Scientist: The target is a DUF4440 domain-containing protein from the FCB group: MRMWLLLSLLLPAGLYVPSVAAQSPEAAVRAVIDQLFDGMRAGDSTRVRAVFHPQARLWTIAERDGTPVLREGAVDRFVAAVGSPRDAVWDERIRDVEIRVDDRMAAAWVPYAFFLGDAFSHCGVNALQLVDDGPGWRILALTDTRRQHGCERWTEGGDGQGADENPDG
The starting minibinder is: SLFDIEDEDELLELAQWLIFAMFFDDDDFFDDGGDDDEEDIRAMNKLLNKAMRRLREVRARRQQ

The predicted pose of the binder on its target:
Amino acid sequence: MRMWLLLSLLLPAGLYVPSVAAQSPEAAVRAVIDQLFDGMRAGDSTRVRAVFHPQARLWTIAERDGTPVLREGAVDRFVAAVGSPRDAVWDERIRDVEIRVDDRMAAAWVPYAFFLGDAFSHCGVNALQLVDDGPGWRILALTDTRRQHGCERWTEGGDGQGADENPDG
Amino acid sequence: SLFDIEDEDELLELAQWLIFAMFFDDDDFFDDGGDDDEEDIRAMNKLLNKAMRRLREVRARRQQ
């Protein structure tokens, strides 16, 4: 009879259990946001679809010829576009992300700039709502703004390409 | 035609519009509705790729 069977019975509880992934709901929500944009960068439609709730709604509010225009998108259309072959990487860069969590709902304010490879396209903000209704956090609503001007913080002097804002401060 | 555009800003504006149309179902590009969204996305993606190739060509000539 081996002593290790008795040791396995001694260890189940009371000790320090480092389960890091479930300790911060803000970190879990951030991981979903990062998966969206990493999936876009990779052209990986499966990873991108996985961040969306089946009931998710997409919207954009922008101007055409000085007139505000609200458009609804479809998750299936967005996912298909991400999965299409392309010559330039779809690189949505984010910074100054703000996340608020209340129980099983989260809201995120996600300033962004969109690049086609190295070419600046537009900037704005993604406003997200997420829910955790069983399988984990997923995006239930995404509304963005978009503009081609007033984006100088994304195009001046910085080497923030592909990197998050300054982990080294 | 797309192959004749020499203005970088014009090529970027075209690319921005194509991305918008692919993401948000812009009826102005293809006006037939129905079940051909995947074909519309494929067509817009082909145009986007051509525009980006042209942009790289224009930029490469200006760097010489």
């Amino acid at each position: 009879m081996r002593m290790w069977l008795l040791l396995s019975l001694l260890l189940p509880a009371g000790l320090y259990v480092p389960s890091v992934a479930a300790q911060s709901p803000e970190a879990a929500v951030r991981a979903v946001i990062d998966q969206l944009f990493d999936g876009m960068r990779a052209g990986d439609s499966t990873r991108v679809r996985a961040v969306f709730h089946p009931q998710a709604r997409l919207w954009t509010i922008a101007e055409r010829d000085g007139t505000p225009v609200l458009r609804e998108g479809a998750v299936d259309r967005f996912v298909a576009a991400v999965g299409s072959p392309r010559d330039a990487v779809w690189d949505e860069r984010i910074r100054d992300v703000e996340i608020r969590v209340d129980d099983r709902m989260a809201a995120a304010w996600v300033p962004y700039a969109f690049f086609l490879g190295d070419a600046f396209s537009h900037c704005g903000v993604n406003a997200l709502q997420l829910v955790d209704d069983g399988p984990g956090w997923r995006i239930l609503a995404l509304t963005d703004t978009r503009r081609q001007h007033g984006c100088e913080r994304w195009t001046e002097g910085g080497d923030g390409q592909g990197a998050d804002e300054n982990p080294d401060g | 035609s797309l192959f004749d555009i020499e203005d970088e800003d014009e090529l970027l504006e075209l690319a921005q519009w194509l991305i918008f149309a692919m993401f948000f179902d812009d009826d102005d590009f293809f006006d037939d509705g129905g079940d051909d969204d995947e074909e519309d996305i494929r067509a817009m993606n082909k145009l986007l790729n051509k525009a980006m190739r042209r942009l790289r060509e224009v930029r490469a000539r200006r760097q010489q």
Where do they meet?

Colleague: The binder's first helix lies against target strands bearing W59, T60, W90, F114 and L116. Its second runs past the target's helical R77, A80 and A81 toward the loop from S84 to D87. An acidic linker between them approaches the target's R64 and R77. Every structure and binding effect here comes from computation, not measurement.

Scientist: Take F24N with D26V. The binder's F24 rests against the target's W59, T60 and G73, while its linker residue D26 forms a salt bridge with R64.

Colleague: The ranking hardly moves, so the start remains the working design. N24 hydrogen-bonds to T60 and, through backbone, to R77, and touches R71. The linker's bridges to R64 disappear. New polar contacts may offset the losses.

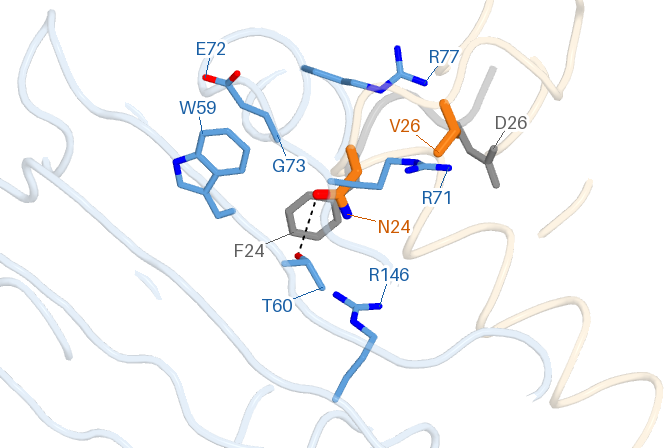
F24N and D26V near the target's W59, T60, R71 and R77, with old side chains gray, new ones orange and target residues blue. These views use one predicted model apiece and draw its polar contacts as dashes; the discussion ignores those that don't recur across predictions.

Scientist: What about I19L with F24Y? In the binder's first helix, I19 contacts the target's F114 and L116, and F24 lies by W59 and T60.

Colleague: Predicted binding is similar, and neither is kept. L19 adds the target's W90, while Y24 retains the ring's contacts and hydrogen-bonds to D144. Extra contacts need not bring an advantage.

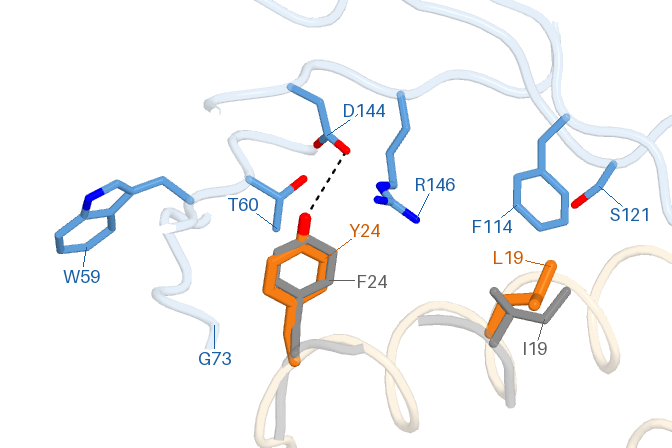
F24Y and I19L with the target's W59, T60, F114 and D144.

Scientist: And M44L, in the second helix, where methionine only grazes the target's R77?

Colleague: It ranks level and is set aside. Leucine is equally peripheral. The linker's bridges to the target's R64 vanish here too, suggesting they contribute little.

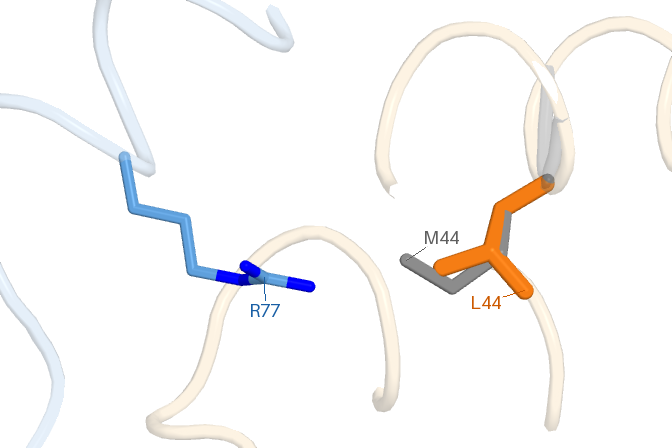
M44L beside the target's R77.

Scientist: Try L12M with R53H. The binder's L12 brushes the target's A119 and F120, and its R53 pairs with D87.

Colleague: There is no appreciable change, so the working design stands. M12 reaches the target's S121, and H53 has no lasting partner. The D87 bridge may be dispensable, or gains elsewhere may cover its loss.

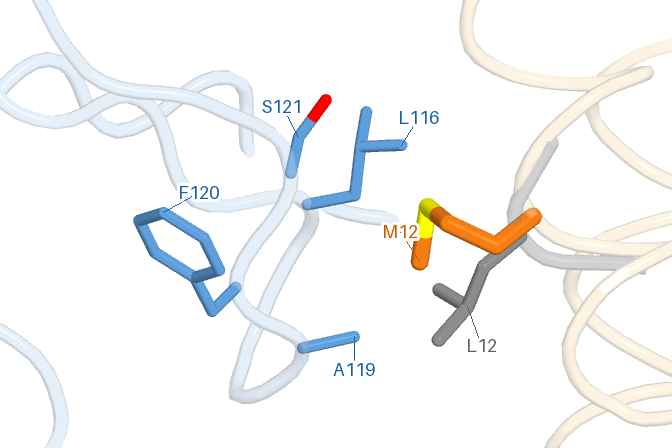
L12M near the target's L116, A119, F120 and S121.

Scientist: How about L12F with L48I? L12 is at the interface's edge, while L48, in the second helix, leans on the target's W90.

Colleague: That design ranks worse and is dropped. Its placement on the target is uncertain, so contacts cannot explain why. A bulky ring at 12 or a beta-branched residue in the helix at 48 could be responsible.

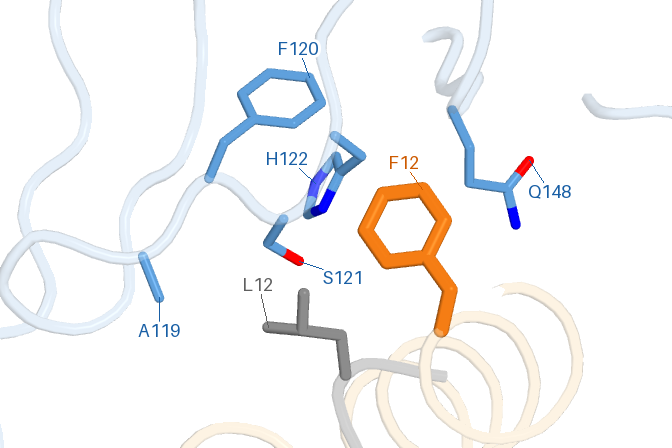
L12F near the target's A119, F120, S121 and Q148.

Scientist: Consider L14I with D25G. The binder's L14 has no consistent target contact, and D25, just past the first helix, lies against the target's R77 in a salt bridge.

Colleague: Predicted binding is much stronger, and this becomes the working design. I14 still makes no regular contact. G25 and the binder's F24 form backbone hydrogen bonds with the target's R71, and the binder's M22 gains A81. Glycine's flexibility may let the helix end settle closer, though the substitutions are not tested separately.

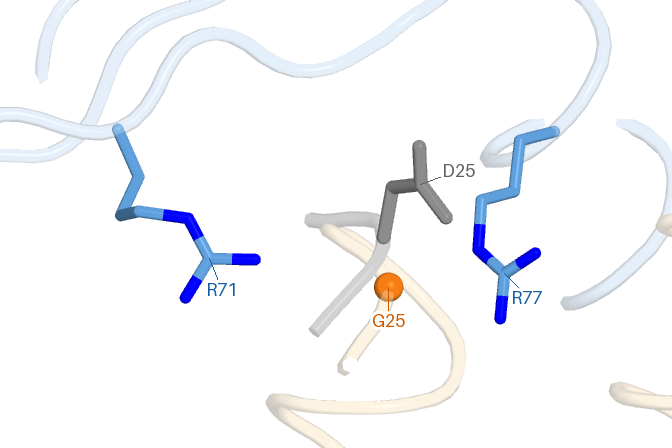
D25G with the target's R71 and R77.

Scientist: Then I41K with M52L? In the second helix, I41 nestles against the target's R77, A80 and A81, and M52 against A88 and L116.

Colleague: It is predicted to bind far worse and is discarded. No reliable bound arrangement emerges. Lysine would bring positive charge beside an arginine and a nonpolar patch, a plausible cost, but the shorter leucine could also matter.

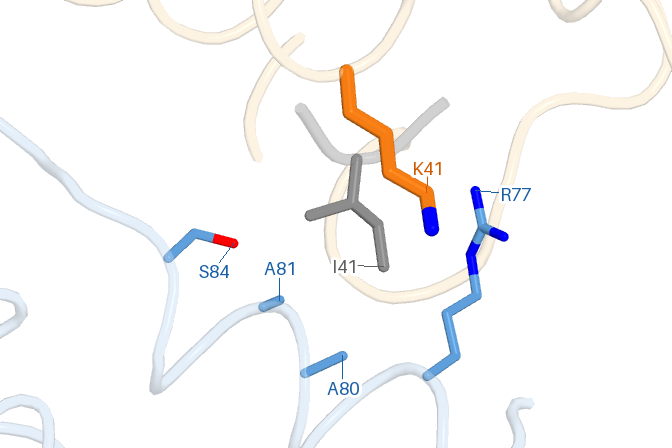
I41K near the target's R77, A80, A81 and S84.

Scientist: What of A21Y with I41Y? The binder's A21 makes a backbone hydrogen bond with the target's R77, and I41 covers the patch beside that arginine.

Colleague: This ranks much worse, so both are left behind. Y21 keeps the backbone bond. Y41 hydrogen-bonds to R77 and touches A80 but loses A81, and the binder's D37 loses its bridge to R77. Either ring may crowd this region.

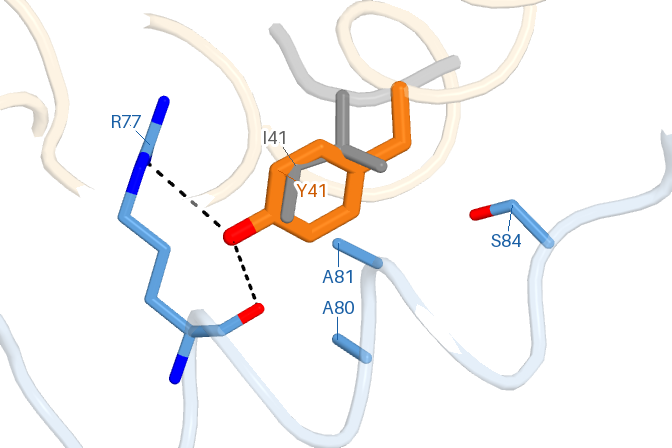
I41Y near the target's R77, A80, A81 and S84.

Scientist: And Q16R alone? In the working design, this first-helix glutamine hydrogen-bonds to the target's Q148.

Colleague: It ranks better and joins the working design. R16 hydrogen-bonds to the backbone of the target's S121 and lies along S121 and Q148. Glutamine makes similar contacts in the starting design, so the longer arginine may simply hold them more readily.

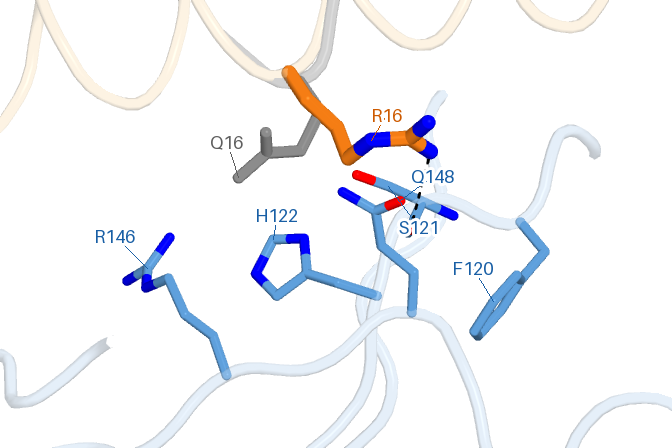
Q16R with the target's S121, H122 and Q148.

Scientist: What does M22H do? The binder's M22 touches the target's A81 and W90 and has a backbone hydrogen bond with R77.

Colleague: Predicted binding becomes much weaker, so methionine stays. H22 has the same partners, but the binder's second helix loses contacts with the target's S84, P85 and D87. A rigid, polar ring probably fits this nonpolar spot poorly and disturbs the neighboring helix.

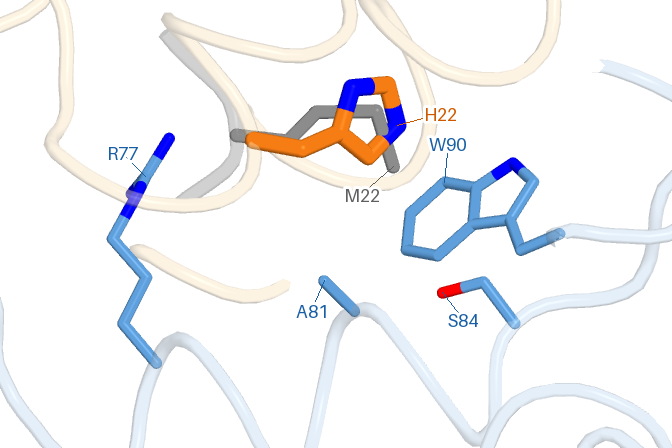
M22H among the target's R77, A81, S84 and W90.

Scientist: Take D37N, in the second helix, where aspartate forms a salt bridge with the target's R77.

Colleague: The ranking is essentially unchanged, and D37 remains. Asparagine hydrogen-bonds to R77 instead, so a neutral polar partner seems sufficient.

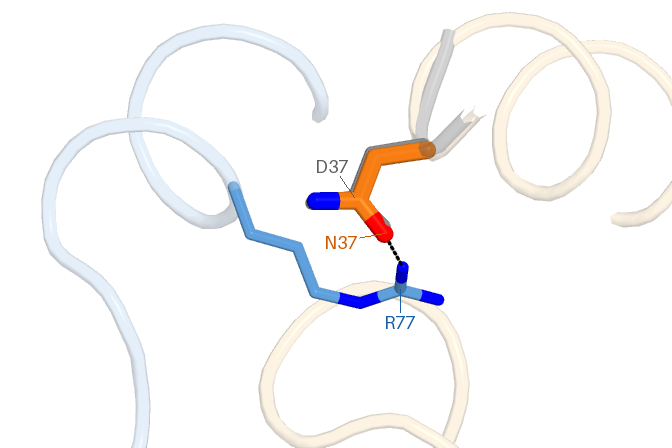
D37N beside the target's R77.

Scientist: Suppose D37N comes with F20L. Besides the binder's D37 pairing with R77, its F20 lies against the target's T60, R71 and R146.

Colleague: That is another tie, leaving the working design as it is. N37 again bonds to R77, and L20 keeps R71 and R146 but loses T60. A smaller hydrophobe can apparently cover the arginines' nonpolar stems well enough.

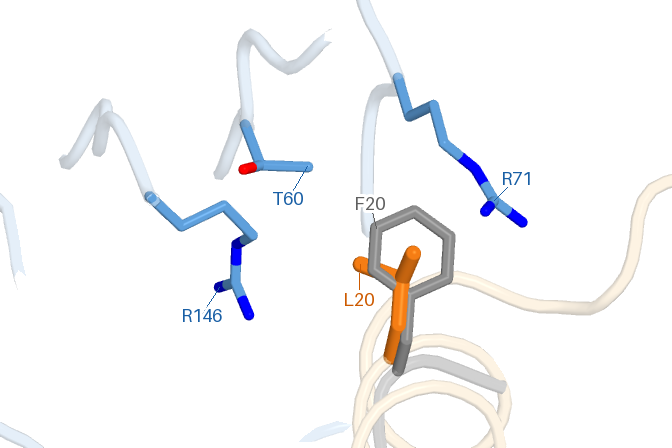
F20L with the target's T60, R71 and R146.

Scientist: How about R16M with D37L? The binder's R16 bonds to the target's S121 backbone and touches Q148, and its D37 pairs with R77.

Colleague: The design is predicted to bind worse and is not adopted. M16 contacts the target's H122, R146 and Q148, and L37 rests against R77. Neither side chain supplies the former polar bond, and the binder's G25 loses its bond to R71. Those losses may explain it, though the blame cannot be divided.

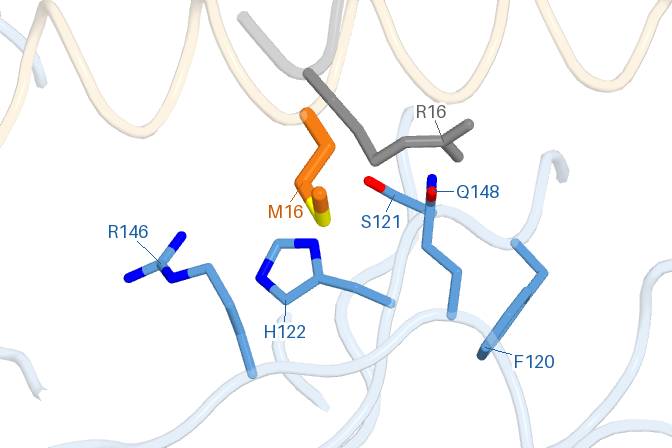
R16M near the target's S121, H122, R146 and Q148.

Scientist: And L12Y with D40W? The binder's L12 skims the target's A119 and F120, and its D40, in the second helix, skims R77.

Colleague: The ranking falls sharply, so neither is retained. Y12 meets A119, while W40 stays marginal. The binder's A21 and M22 lose their backbone bonds with R77, and its I19 loses W90. Bulk at the edges may shift the central helix.

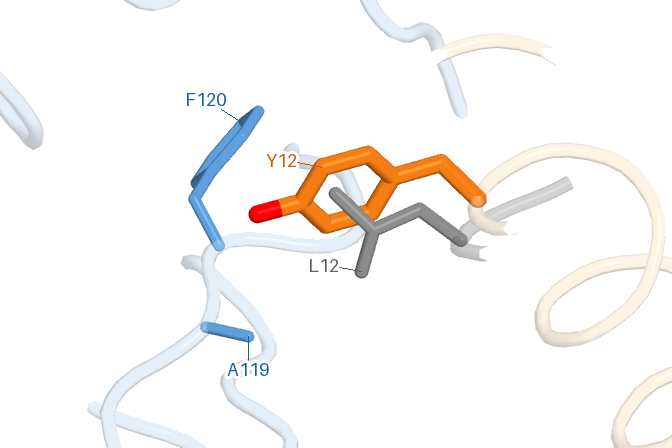
L12Y beside the target's A119 and F120.

Scientist: What about F24W? The binder's F24 sits against the target's W59, T60 and G73, with a backbone bond to R71.

Colleague: Predicted binding holds steady, and phenylalanine stays. W24 keeps the packing and adds the target's L58, but loses the bond to R71. The position seems roomy without rewarding extra size.

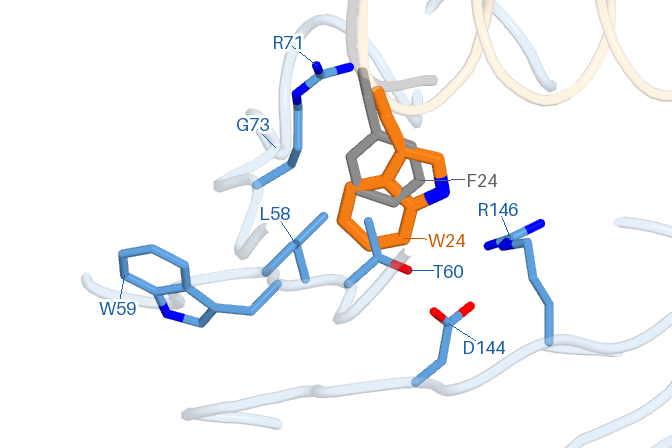
F24W with the target's L58, W59, T60 and G73.

Scientist: Try N45S. This second-helix asparagine touches the target's S84 and hydrogen-bonds to the P85 backbone.

Colleague: It ranks about equally and is not carried forward. Serine preserves the P85 bond while giving up S84, suggesting that a small polar group is enough.

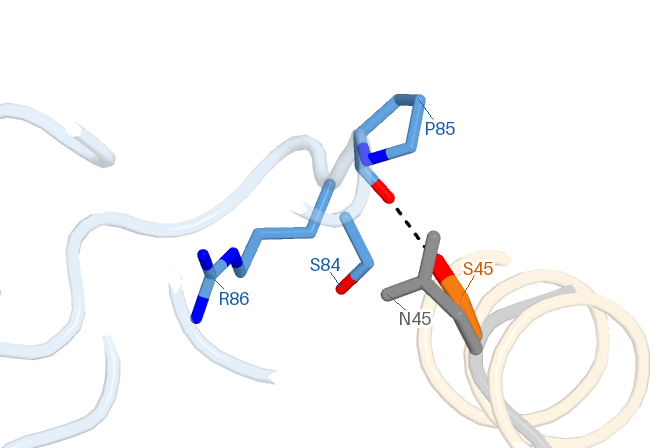
N45S beside the target's S84, P85 and R86.

Scientist: Consider W17R with F23I, both in the first helix. W17 has no persistent target contact, while F23 contacts the target's F78, A81 and W90.

Colleague: Predicted binding is stronger, and the working design takes both. R17 also lacks a steady partner, I23 keeps only F78, and the binder's E13 gains a hydrogen bond to the target's Q148. The contacts do not clearly explain the gain. A more polar surface at 17 or less crowding at 23 might contribute.

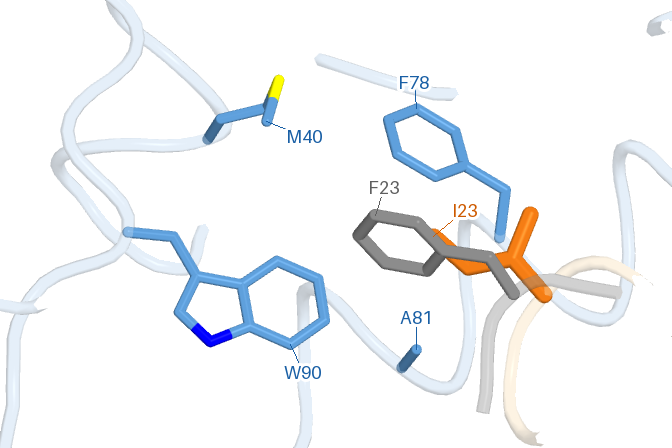
F23I among the target's M40, F78, A81 and W90.

Scientist: And I19T? The binder's I19 now contacts the target's W90, F114 and L116.

Colleague: The ranking barely shifts, so isoleucine remains. T19 keeps W90 and F114 but loses L116, while the binder's I23 gains W90. Threonine's similar branching may preserve enough of the fit.

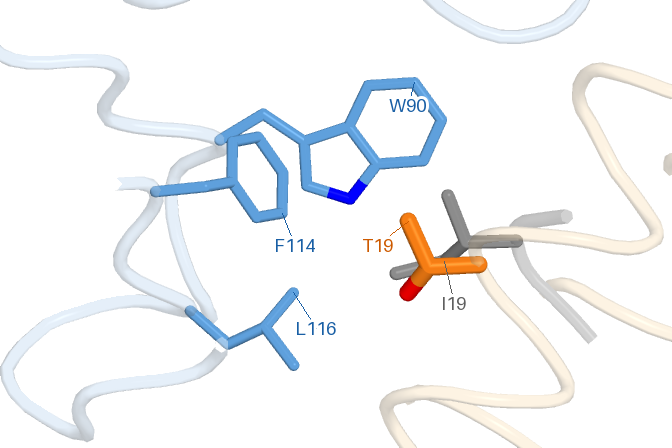
I19T with the target's W90, F114 and L116.

Scientist: Which design is best overall?

Colleague: The one carrying L14I, Q16R, W17R, F23I and D25G. It ranks far better than the start, with a confidently predicted interface. Its sequence is: SLFDIEDEDELLEIARRLIFAMIFGDDDFFDDGGDDDEEDIRAMNKLLNKAMRRLREVRARRQQ

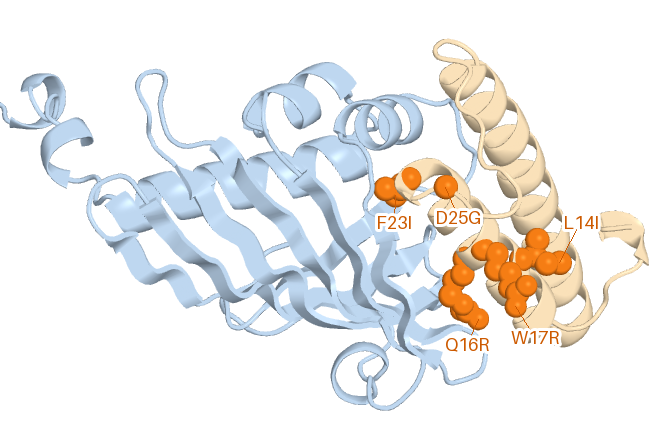
The final complex, with the target pale blue, the binder pale orange and side chains that differ from the start as orange spheres.

Scientist: So what does this target want from a binder?

Colleague: The predictions favor a largely nonpolar face at binder positions 19, 20, 22, 23 and 24, spanning the target's W59, T60, F78, A81, W90 and F114. Methionine is strongly preferred to histidine at 22, whereas 19, 20 and 24 tolerate some variety. The binder's I41, L48 and M52 extend that face and appear best left alone, although the evidence comes from paired substitutions.

Around it, the predictions favor arginine at binder position 16 for the target's S121 backbone, a polar partner for R77 at 37, and a small hydrogen-bond donor for P85 at 45. Glycine at 25 with isoleucine at 14, and isoleucine at 23 with arginine at 17, are favored as pairs. Salt bridges to the target's R64 seem optional.

They argue against making both 16 and 37 nonpolar. More tentatively, they disfavor lysine or tyrosine at 41 and aromatic bulk at 12, 21 or 40, each seen only alongside another substitution.